The starting design is a 120-residue nanobody directed at an NAD(P)-binding domain-containing protein from Pseudomonadota.

Target sequence: MQDCGVNRLLVTSTALLFPTDKLLDRILRFVARHNVRNANLMEETIRSSGLEWTIARVGFLNDKASIDYRQAEGSLPEGGGAISRAALANFLLSEAKQSVHVHNVVGISNK

Starting nanobody: EVQLAESGGGLVEPGGSLRLSCAASGRTSRILIMGWGRQAPGKQRELVATIDSYGGIEYVDSVKGRFTISRDNAKNTVYLQMNSLKPEDTAVYYCNAIWRSDYGYFEESWGQGTQVTVSS

Predicted starting complex, target first:
Amino acid sequence: MQDCGVNRLLVTSTALLFPTDKLLDRILRFVARHNVRNANLMEETIRSSGLEWTIARVGFLNDKASIDYRQAEGSLPEGGGAISRAALANFLLSEAKQSVHVHNVVGISNK
Amino acid sequence: EVQLAESGGGLVEPGGSLRLSCAASGRTSRILIMGWGRQAPGKQRELVATIDSYGGIEYVDSVKGRFTISRDNAKNTVYLQMNSLKPEDTAVYYCNAIWRSDYGYFEESWGQGTQVTVSS
């Protein structure tokens, strides 16, 4: 039982769980309050799981071709708000290989 | 996917009025918020007015009392009535929609924009 198997978990969640004073974020948080509540419950379950988790909180998805991203632990990067599907995939693949953000909540954006 | 088509821009004198329209198509049942943004030359795009799926309406301070957003749900169309226009309202106006995509993500769609020019 002491043998360490791979117990890595990477999940995406919403940047609406970060504190914000932006008007649009407050409107969206209210309108999508069911989604926000479910995301928070999901994150609580993951954080208490004992797994080597990383939670990637993202804002709006878009279809830009860029695979480049910025990241920050505990917040969206400065001026961030959107991320392409390609860039999110690139972050998740990199994190699966590198495990840089174990037990961290990371905000990710294109900018 | 949600596609947006705007119309109604033009050239108008200060104090004048314009009415913008934006028709949404595609996955319109997934739309949570529709609205209007604008981008003046050399400036970043800013949101101007929003209407959400519960009927909540918000405006930025600079247009309150002059602009009115409204919606025709049967046509999936939002309107922006712009009264008492000022030269500082000159910008490209973009329709905007925030909608729920697959797997619980949110997406943002913008139209191609319509020019509003307020000049004497």
């Amino acid at each position: 039982m002491q043998d360490c198997g791979v117990n890595r978990l990477l999940v995406t969640s919403t940047a609406l769980l970060f504190p914000t004073d932006k008007l649009l974020d407050r409107i969206l948080r209210f309108v999508a309050r069911h989604n926000v509540r479910n995301a928070n419950l999901m994150e609580e379950t993951i954080r208490s799981s004992g797994l080597e988790w990383t939670i990637a909180r993202v804002g709006f998805l878009n279809d830009k071709a860029s695979i480049d991203y910025r990241q920050a632990e505990g917040s969206l990067p400065e001026g961030g708000g959107a991320i392409s599907r390609a860039a999110l995939a690139n972050f998740l693949l990199s994190e699966a290989k590198q495990s840089v953000h174990v037990h961290n909540v990371v905000g990710i954006s294109n900018k | 996917e949600v596609q947006l088509a705007e119309s109604g821009g033009g050239l108008v004198e200060p104090g004048g009025s314009l009415r913008l329209s934006c028709a949404a198509s595609g996955r319109t049942s997934r739309i949570l918020i529709m609205g209007w943004g604008r981008q003046a030359p050399g400036k970043q795009r800013e949101l101007v007015a929003t209407i959400d799926s519960y009927g909540g309406i918000e405006y930025v301070d600079s247009v309150k009392g002059r602009f009115t957003i409204s919606r025709d749900n049967a046509k999936n169309t939002v309107y922006l009535q712009m009264n008492s226009l000022k030269p500082e309202d000159t910008a490209v106006y973009y329709c905007n929609a925030i909608w729920r995509s697959d797997y619980g993500y949110f997406e943002e769609s913008w139209g191609q924009g319509t020019q509003v020019t307020v000049s004497s």

Residues are numbered sequentially along each chain, not by an antibody scheme. All structures and binding changes here are computed predictions, not laboratory measurements.

The nanobody's CDR1 and CDR2 loops rest on a hydrophobic, helical stretch of the target, from Leu23 to Val31. In CDR3, Phe106 sits among target Leu16, Leu28, Ala32, Asn35 and Phe60, while Glu107 forms a salt bridge with target Arg85. This is our first working design, and mutations carry forward only when a variant is predicted to improve binding.

## Variant 1

Problem: Binder Leu32 touches target Val31, while Tyr105 hydrogen-bonds to target Thr12 and lies against Val58 and Leu61. What does L32F/Y105G do to the predicted strength of the complex?

Solution: It weakens it greatly. Phe32 reaches target Leu28, Val31 and Ala32, but Gly105 only grazes Leu61. Losing the large side chain at 105 probably outweighs those additions.

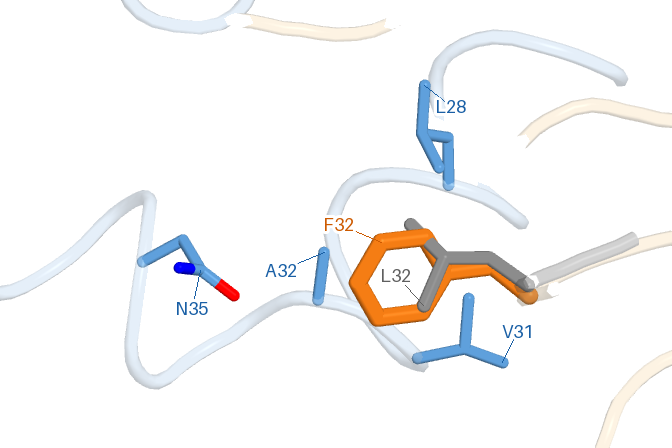
L32F beside target Leu28, Val31 and Ala32, with the old side chain gray, the new one orange and target residues blue. Here and below, any dashes link polar atoms that lie close in one sampled model; only those that persist from model to model count as bonds in the text.

## Variant 2

Problem: Binder Ser101 brushes target Arg85, and Tyr105 meets target Thr12, Val58 and Leu61. Would ordering S101D/Y105F give you a better predicted binder?

Solution: Yes, and it becomes the working design. Asp101 forms a salt bridge with Arg85, Phe105 keeps the packing without the hydrogen bond, and binder Gly104 gains a backbone hydrogen bond to target Asn35. The charge pairing plausibly helps, and the tyrosine hydroxyl seems dispensable.

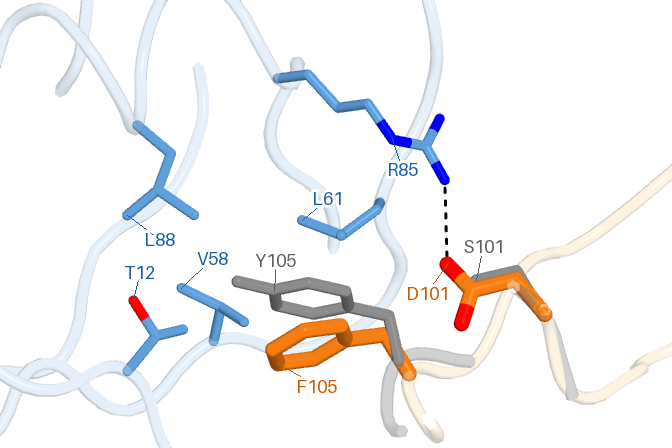
S101D/Y105F with target Thr12, Val58, Leu61 and Arg85.

## Variant 3

Problem: Binder Asp52 rests against target Val31. Determine whether D52I retains, exceeds or falls short of the working design's predicted binding.

Solution: It falls far short, and the nanobody cannot be placed reliably. Isoleucine looks a natural partner for valine, but aspartate may support the shape of CDR2.

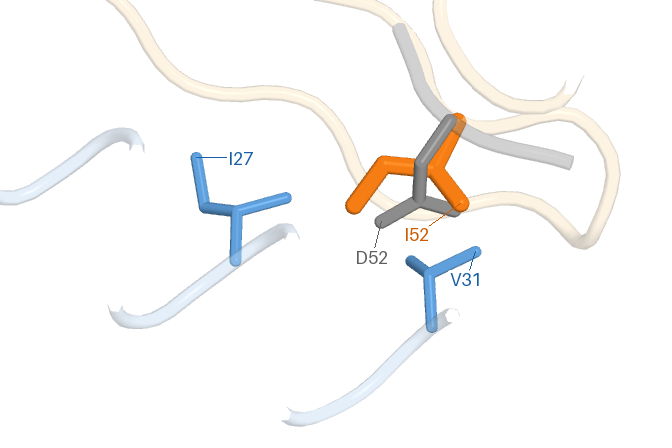
D52I laid onto the earlier design's pose, near target Ile27 and Val31.

## Variant 4

Problem: The backbone of binder Gly104 hydrogen-bonds to target Asn35. Is the nanobody predicted to bind worse after G104Y?

Solution: No, about the same, so glycine stays. Tyr104 loses the hydrogen bond and only skims Asn35, suggesting that neither the bond nor the added ring matters much.

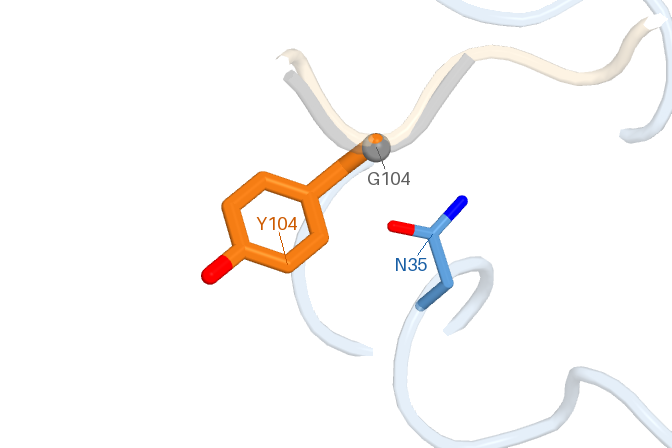
G104Y beside target Asn35.

## Variant 5

Problem: Binder Thr50 grazes target Ile27, and Glu108 leans on target Phe60. What does T50D/E108Q do to the modelled complex?

Solution: It weakens it severely, leaving no dependable binding pose. A charge beside hydrophobic Ile27 may be costly, though this variant cannot separate the two mutations.

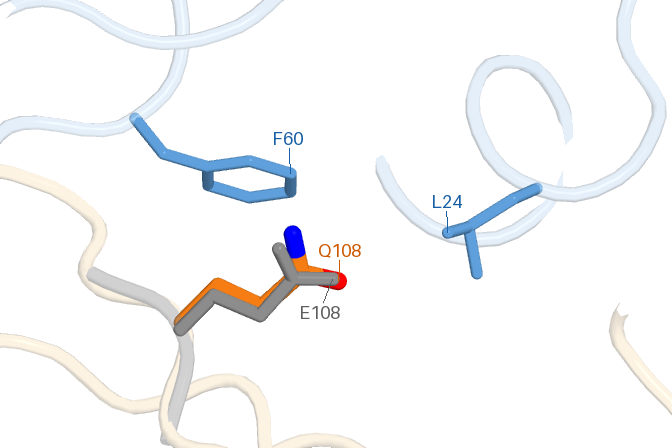
E108Q overlaid on the earlier design's pose, with target Leu24 and Phe60.

## Variant 6

Problem: Binder Phe106 nestles among target Leu16, Leu28, Ala32, Asn35 and Phe60, while Glu107 meets target Leu61 and Arg85. Should you expect a better binder from F106L/E107M?

Solution: No, predicted binding is worse. Leu106 keeps a backbone hydrogen bond with Leu61 but packs against only Leu16 and Phe60. Met107 touches Leu61 and cannot form the salt bridge. Either loss could explain the decline.

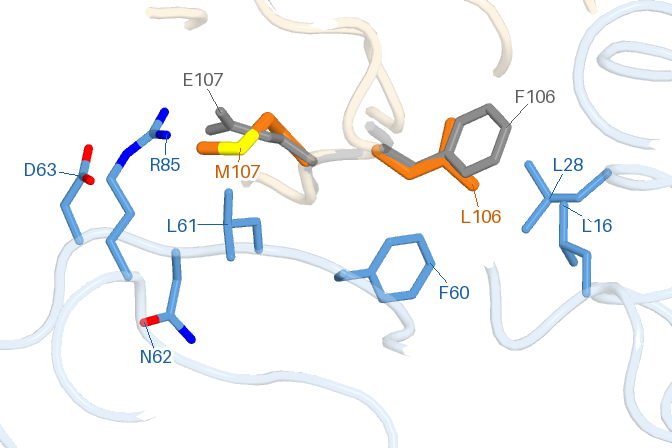
F106L/E107M with target Leu16, Leu28, Phe60, Leu61 and Arg85.

## Variant 7

Problem: Binder Asp52 and Glu108 contact target Val31 and Phe60, respectively. Does D52I/E108M retain, exceed or fall short of the working design's computed binding?

Solution: It falls well short, with no trustworthy pose. D52I does the same alone, so it is probably enough to explain this, and methionine at 108 offers no rescue.

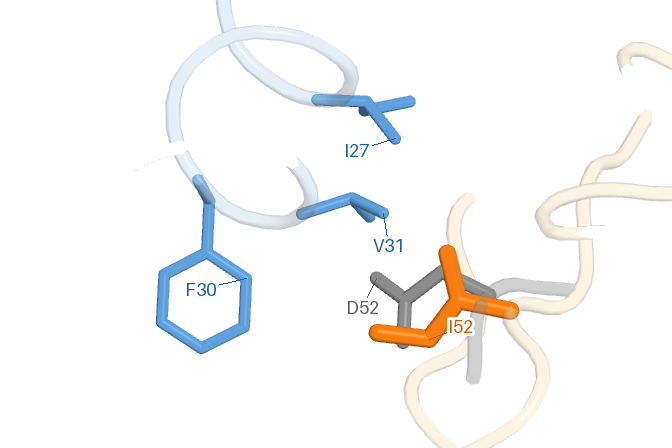
D52I near target Ile27, Phe30 and Val31.

## Variant 8

Problem: Binder Tyr54 lies on target Phe30 and Val31 and hydrogen-bonds to Arg33, while Asp101 pairs with target Arg85. Is predicted binding worse after Y54Q/D101N?

Solution: Yes, it is worse. Gln54 hardly reaches Phe30 and Val31, and neutral Asn101 gives up the salt bridge. Binder Arg100 settles against target Asn35, but Phe105 leaves target Val58. Lost ring packing and lost charge may both contribute.

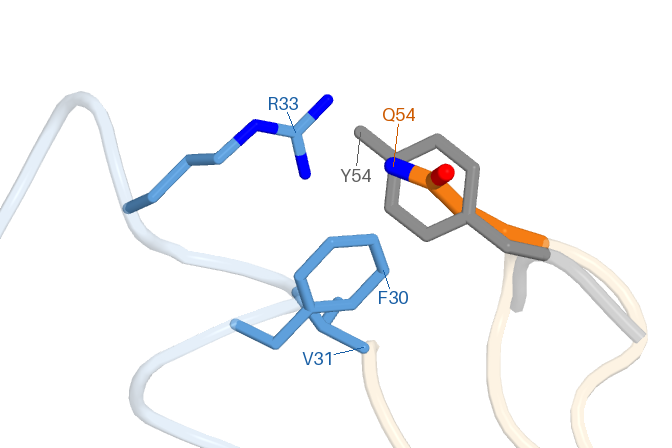
Y54Q with target Phe30, Val31 and Arg33.

## Variant 9

Problem: Binder Asp52 sits against target Val31. What does D52E, which adds one methylene group, do to predicted binding strength?

Solution: It weakens it sharply, and the pose becomes uncertain. Keeping the charge is not enough, so aspartate's size and geometry probably matter, although its contact does not reveal why.

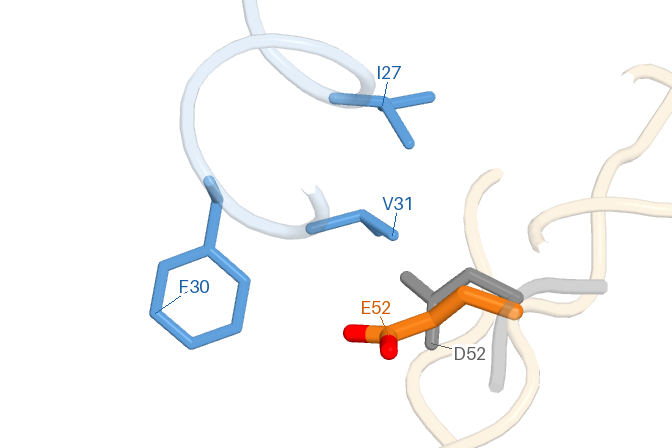
D52E beside target Ile27, Phe30 and Val31.

## Variant 10

Problem: Binder Arg100 lightly touches target Ala32 and Asn35, and Glu108 rests on target Phe60. Would ordering R100L/E108Q give you a better predicted binder?

Solution: Yes, and both mutations join the working design. Leu100 brushes Asn35 and Gln108 stays on Phe60, while binder Gly104 and Phe106 lose their Asn35 contacts. The contacts do not explain the gain; shedding charges near a hydrophobic surface might.

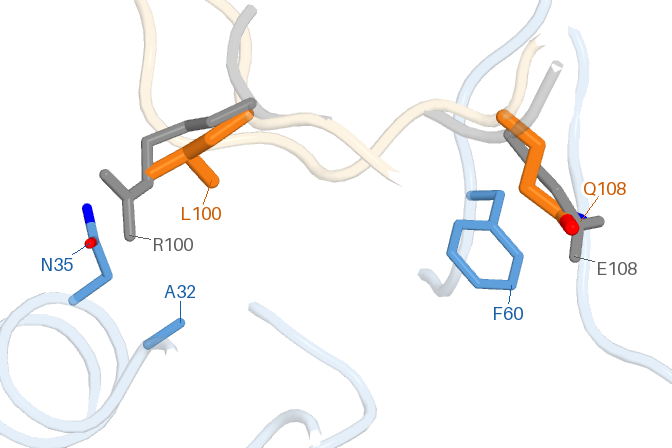
R100L/E108Q with target Ala32, Asn35 and Phe60.

## Variant 11

Problem: Binder Leu32 touches target Val31, and Phe105 covers target Thr12, Val58 and Leu61. Determine whether L32F/F105L retains, exceeds or falls short of the working design's modelled binding.

Solution: It roughly retains it and is not adopted. Phe32 adds target Leu28 and Ala32, and Leu105 trades Val58 for target Ser13. Binder Gln108 gains a backbone hydrogen bond with Leu61, while Ile33 leaves target Ile27. Alongside variant 1, this suggests that 105 needs hydrophobic bulk but not necessarily a ring.

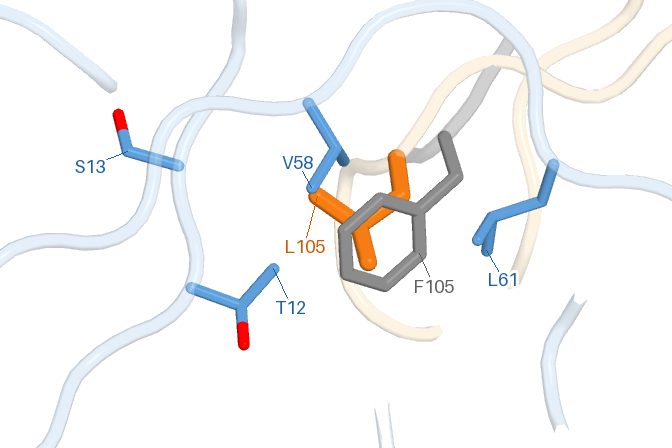
F105L with target Thr12, Ser13, Val58 and Leu61.

## Variant 12

Problem: Binder Leu100 skims target Asn35, while Phe106 contacts target Leu16, Leu28, Ala32 and Phe60. Is the nanobody expected to bind worse after L100I/F106H?

Solution: Yes, much worse. Ile100 still skims Asn35, but His106 loses Leu16 and Ala32, and binder Tyr54 loses its bond to target Arg33. A smaller, polar ring probably suits this hydrophobic patch poorly, though Ile100 may share responsibility.

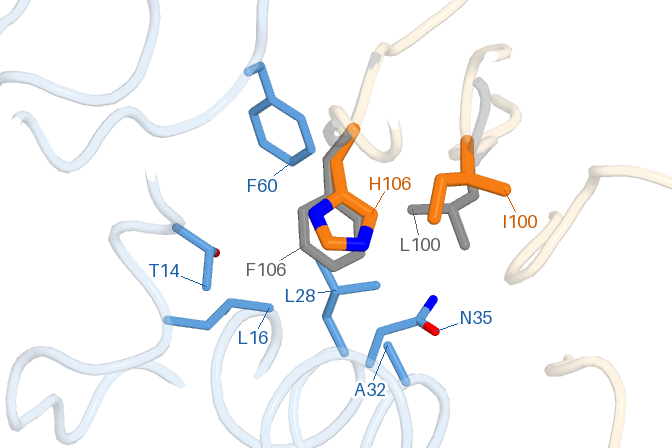
L100I/F106H among target Leu16, Leu28, Ala32, Asn35 and Phe60.

## Variant 13

Problem: Binder Ile98 sits against target Leu24 and Phe60. What does I98M do to the computed strength of the complex?

Solution: It strengthens it, and the mutation is kept. Met98 holds the same partners while other binder residues adjust: Leu100 gains target Ala32, Phe105 gains target Ser13, Ile33 moves from target Ile27 and Leu28 to Val31, and Tyr54 loses its bond to target Arg33. Flexible, unbranched methionine may let the interface settle more comfortably.

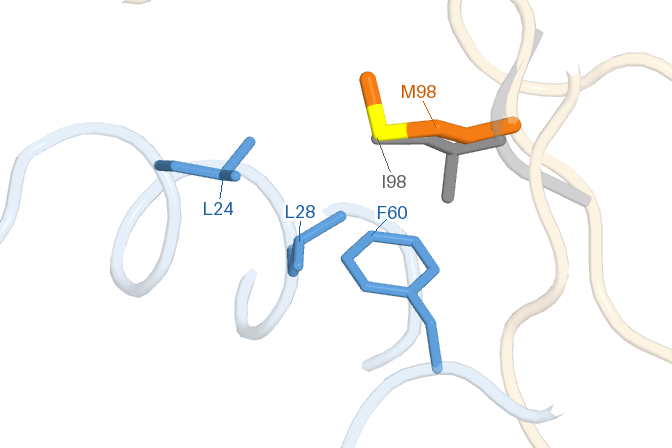
I98M with target Leu24, Leu28 and Phe60.

## Variant 14

Problem: Binder Leu100 contacts target Ala32, and Asp101 pairs with target Arg85. Would L100Y/D101R give you a better predicted binder?

Solution: No, a far worse one. Tyr100 meets target Asn35 instead, and Arg101 puts a positive charge beside Arg85. Turning attraction into repulsion is a likely cause, though the tyrosine's part is not isolated.

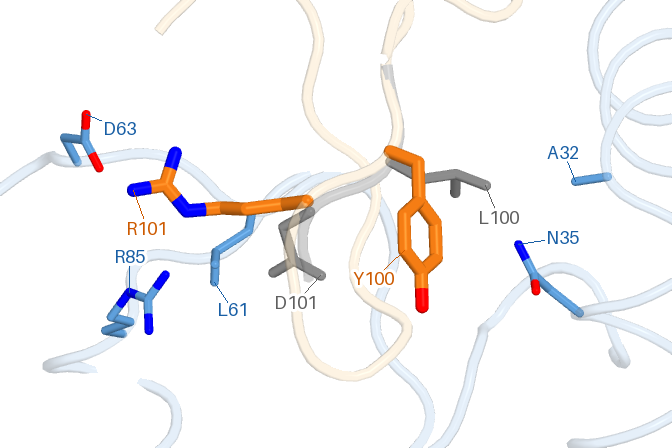
L100Y/D101R near target Ala32, Asn35 and Arg85.

## Variant 15

Problem: Binder Ile33 touches target Val31, and Thr50 just reaches target Ile27. Does I33F/T50W retain, exceed or fall short of the working design's predicted binding?

Solution: It falls far short. Phe33 meets target Leu24, Ile27 and Leu28, and Trp50 meets Leu23 and Ile27. However, binder Leu100 and Phe105 lose target Ala32 and Ser13, respectively. The bulky rings may unseat CDR3 despite their own added contacts.

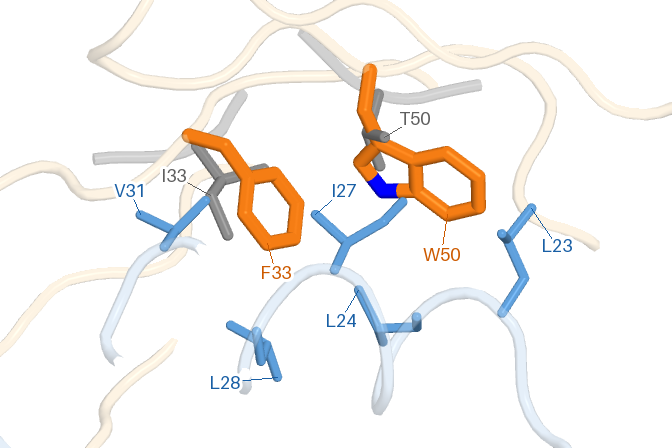
I33F/T50W with target Leu23, Leu24, Ile27, Leu28 and Val31.

## Variant 16

Problem: Binder Ser29 and Ile57 make no lasting contact with the target. Is modelled binding worse after S29D/I57T?

Solution: No, it is about the same, and the working design stands. Neither new residue engages the target, which probably explains the tolerance, although binder Asp52 loses its contact with target Val31.

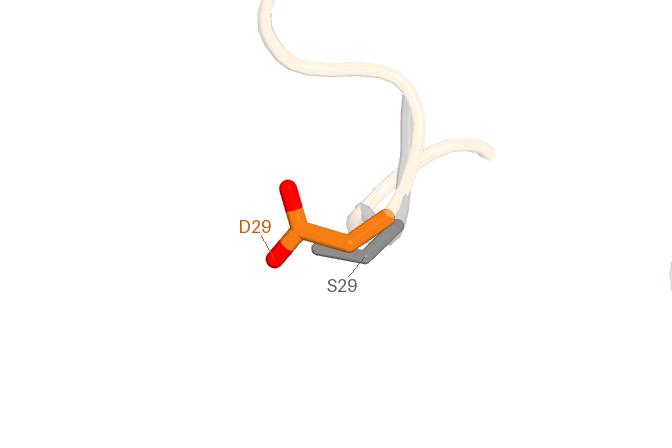
S29D, with no target residue close enough to draw.

## Variant 17

Problem: Binder Asp101 and Glu107 both pair with target Arg85, and Glu107 also touches target Leu61 and lies near Asp63. What does D101P/E107R do to predicted affinity?

Solution: It lowers it greatly. Pro101 disengages. Arg107 forms a salt bridge with Asp63 and hydrogen-bonds to the Leu61 backbone, but sits near positive Arg85. These new bonds apparently cannot replace the pairing with Arg85, and proline may also distort the loop.

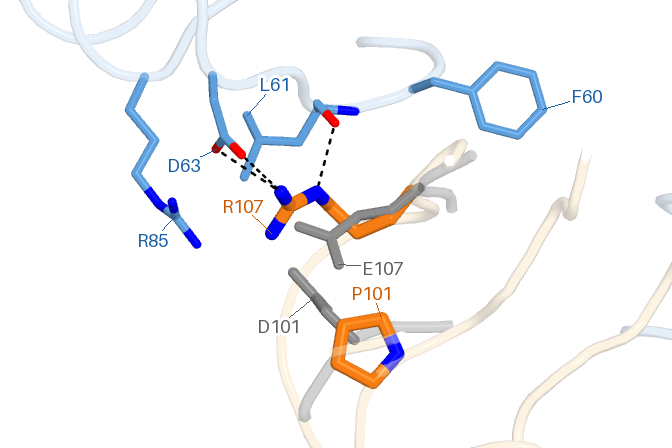
D101P/E107R with target Leu61, Asp63 and Arg85.

## Variant 18

Problem: Binder Met98 contacts target Leu24 and Phe60, while Phe106 meets target Leu16, Leu28, Ala32 and Phe60. Would ordering M98V/F106M give you a better predicted binder?

Solution: No, a worse one. Val98 exchanges Leu24 for Leu28, and both Met106 and binder Leu100 lose Ala32. A short, branched residue at 98 and the missing ring at 106 may each loosen the fit.

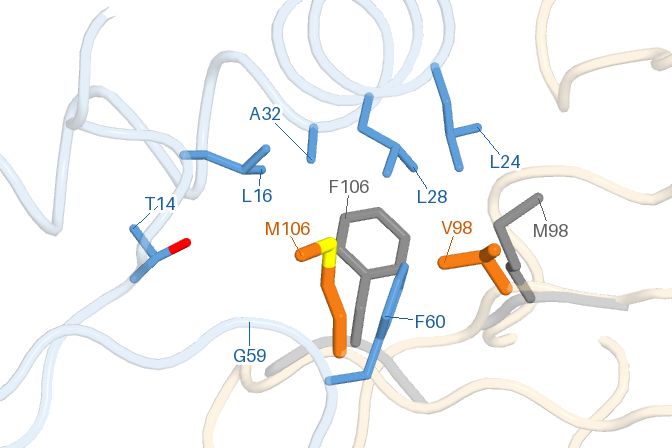
M98V/F106M among target Leu16, Leu24, Leu28, Ala32 and Phe60.

## What the predictions favor

The best design is variant 13, carrying I98M/R100L/S101D/Y105F/E108Q. It is predicted to bind far better than the start, with a confidently modelled interface.

Final sequence: EVQLAESGGGLVEPGGSLRLSCAASGRTSRILIMGWGRQAPGKQRELVATIDSYGGIEYVDSVKGRFTISRDNAKNTVYLQMNSLKPEDTAVYYCNAMWLDDYGFFEQSWGQGTQVTVSS

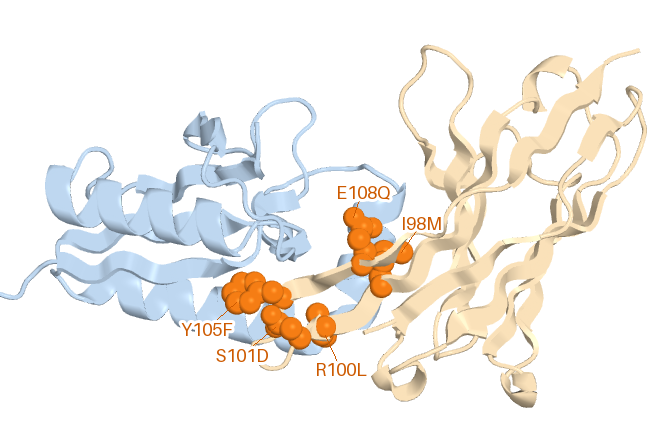
The final complex, with the target pale blue, the binder pale orange and side chains that differ from the start as orange spheres.

The predictions favor a binder whose CDR3 covers the hydrophobic surface around target Phe60 and Leu61. That means phenylalanine at 106, flexible methionine at 98 and a substantial hydrophobic residue at 105, with acidic residues at 101 and 107 facing target Arg85. Uncharged Leu100 and Gln108 are favored as a pair, and CDR2 does best keeping Asp52.

Avoid replacing that aspartate, even with glutamate. Judging from paired mutations, the predictions also disfavor positive charge near target Arg85, glycine at binder position 105, smaller or polar residues at 106, and bulky rings at 33 and 50 together.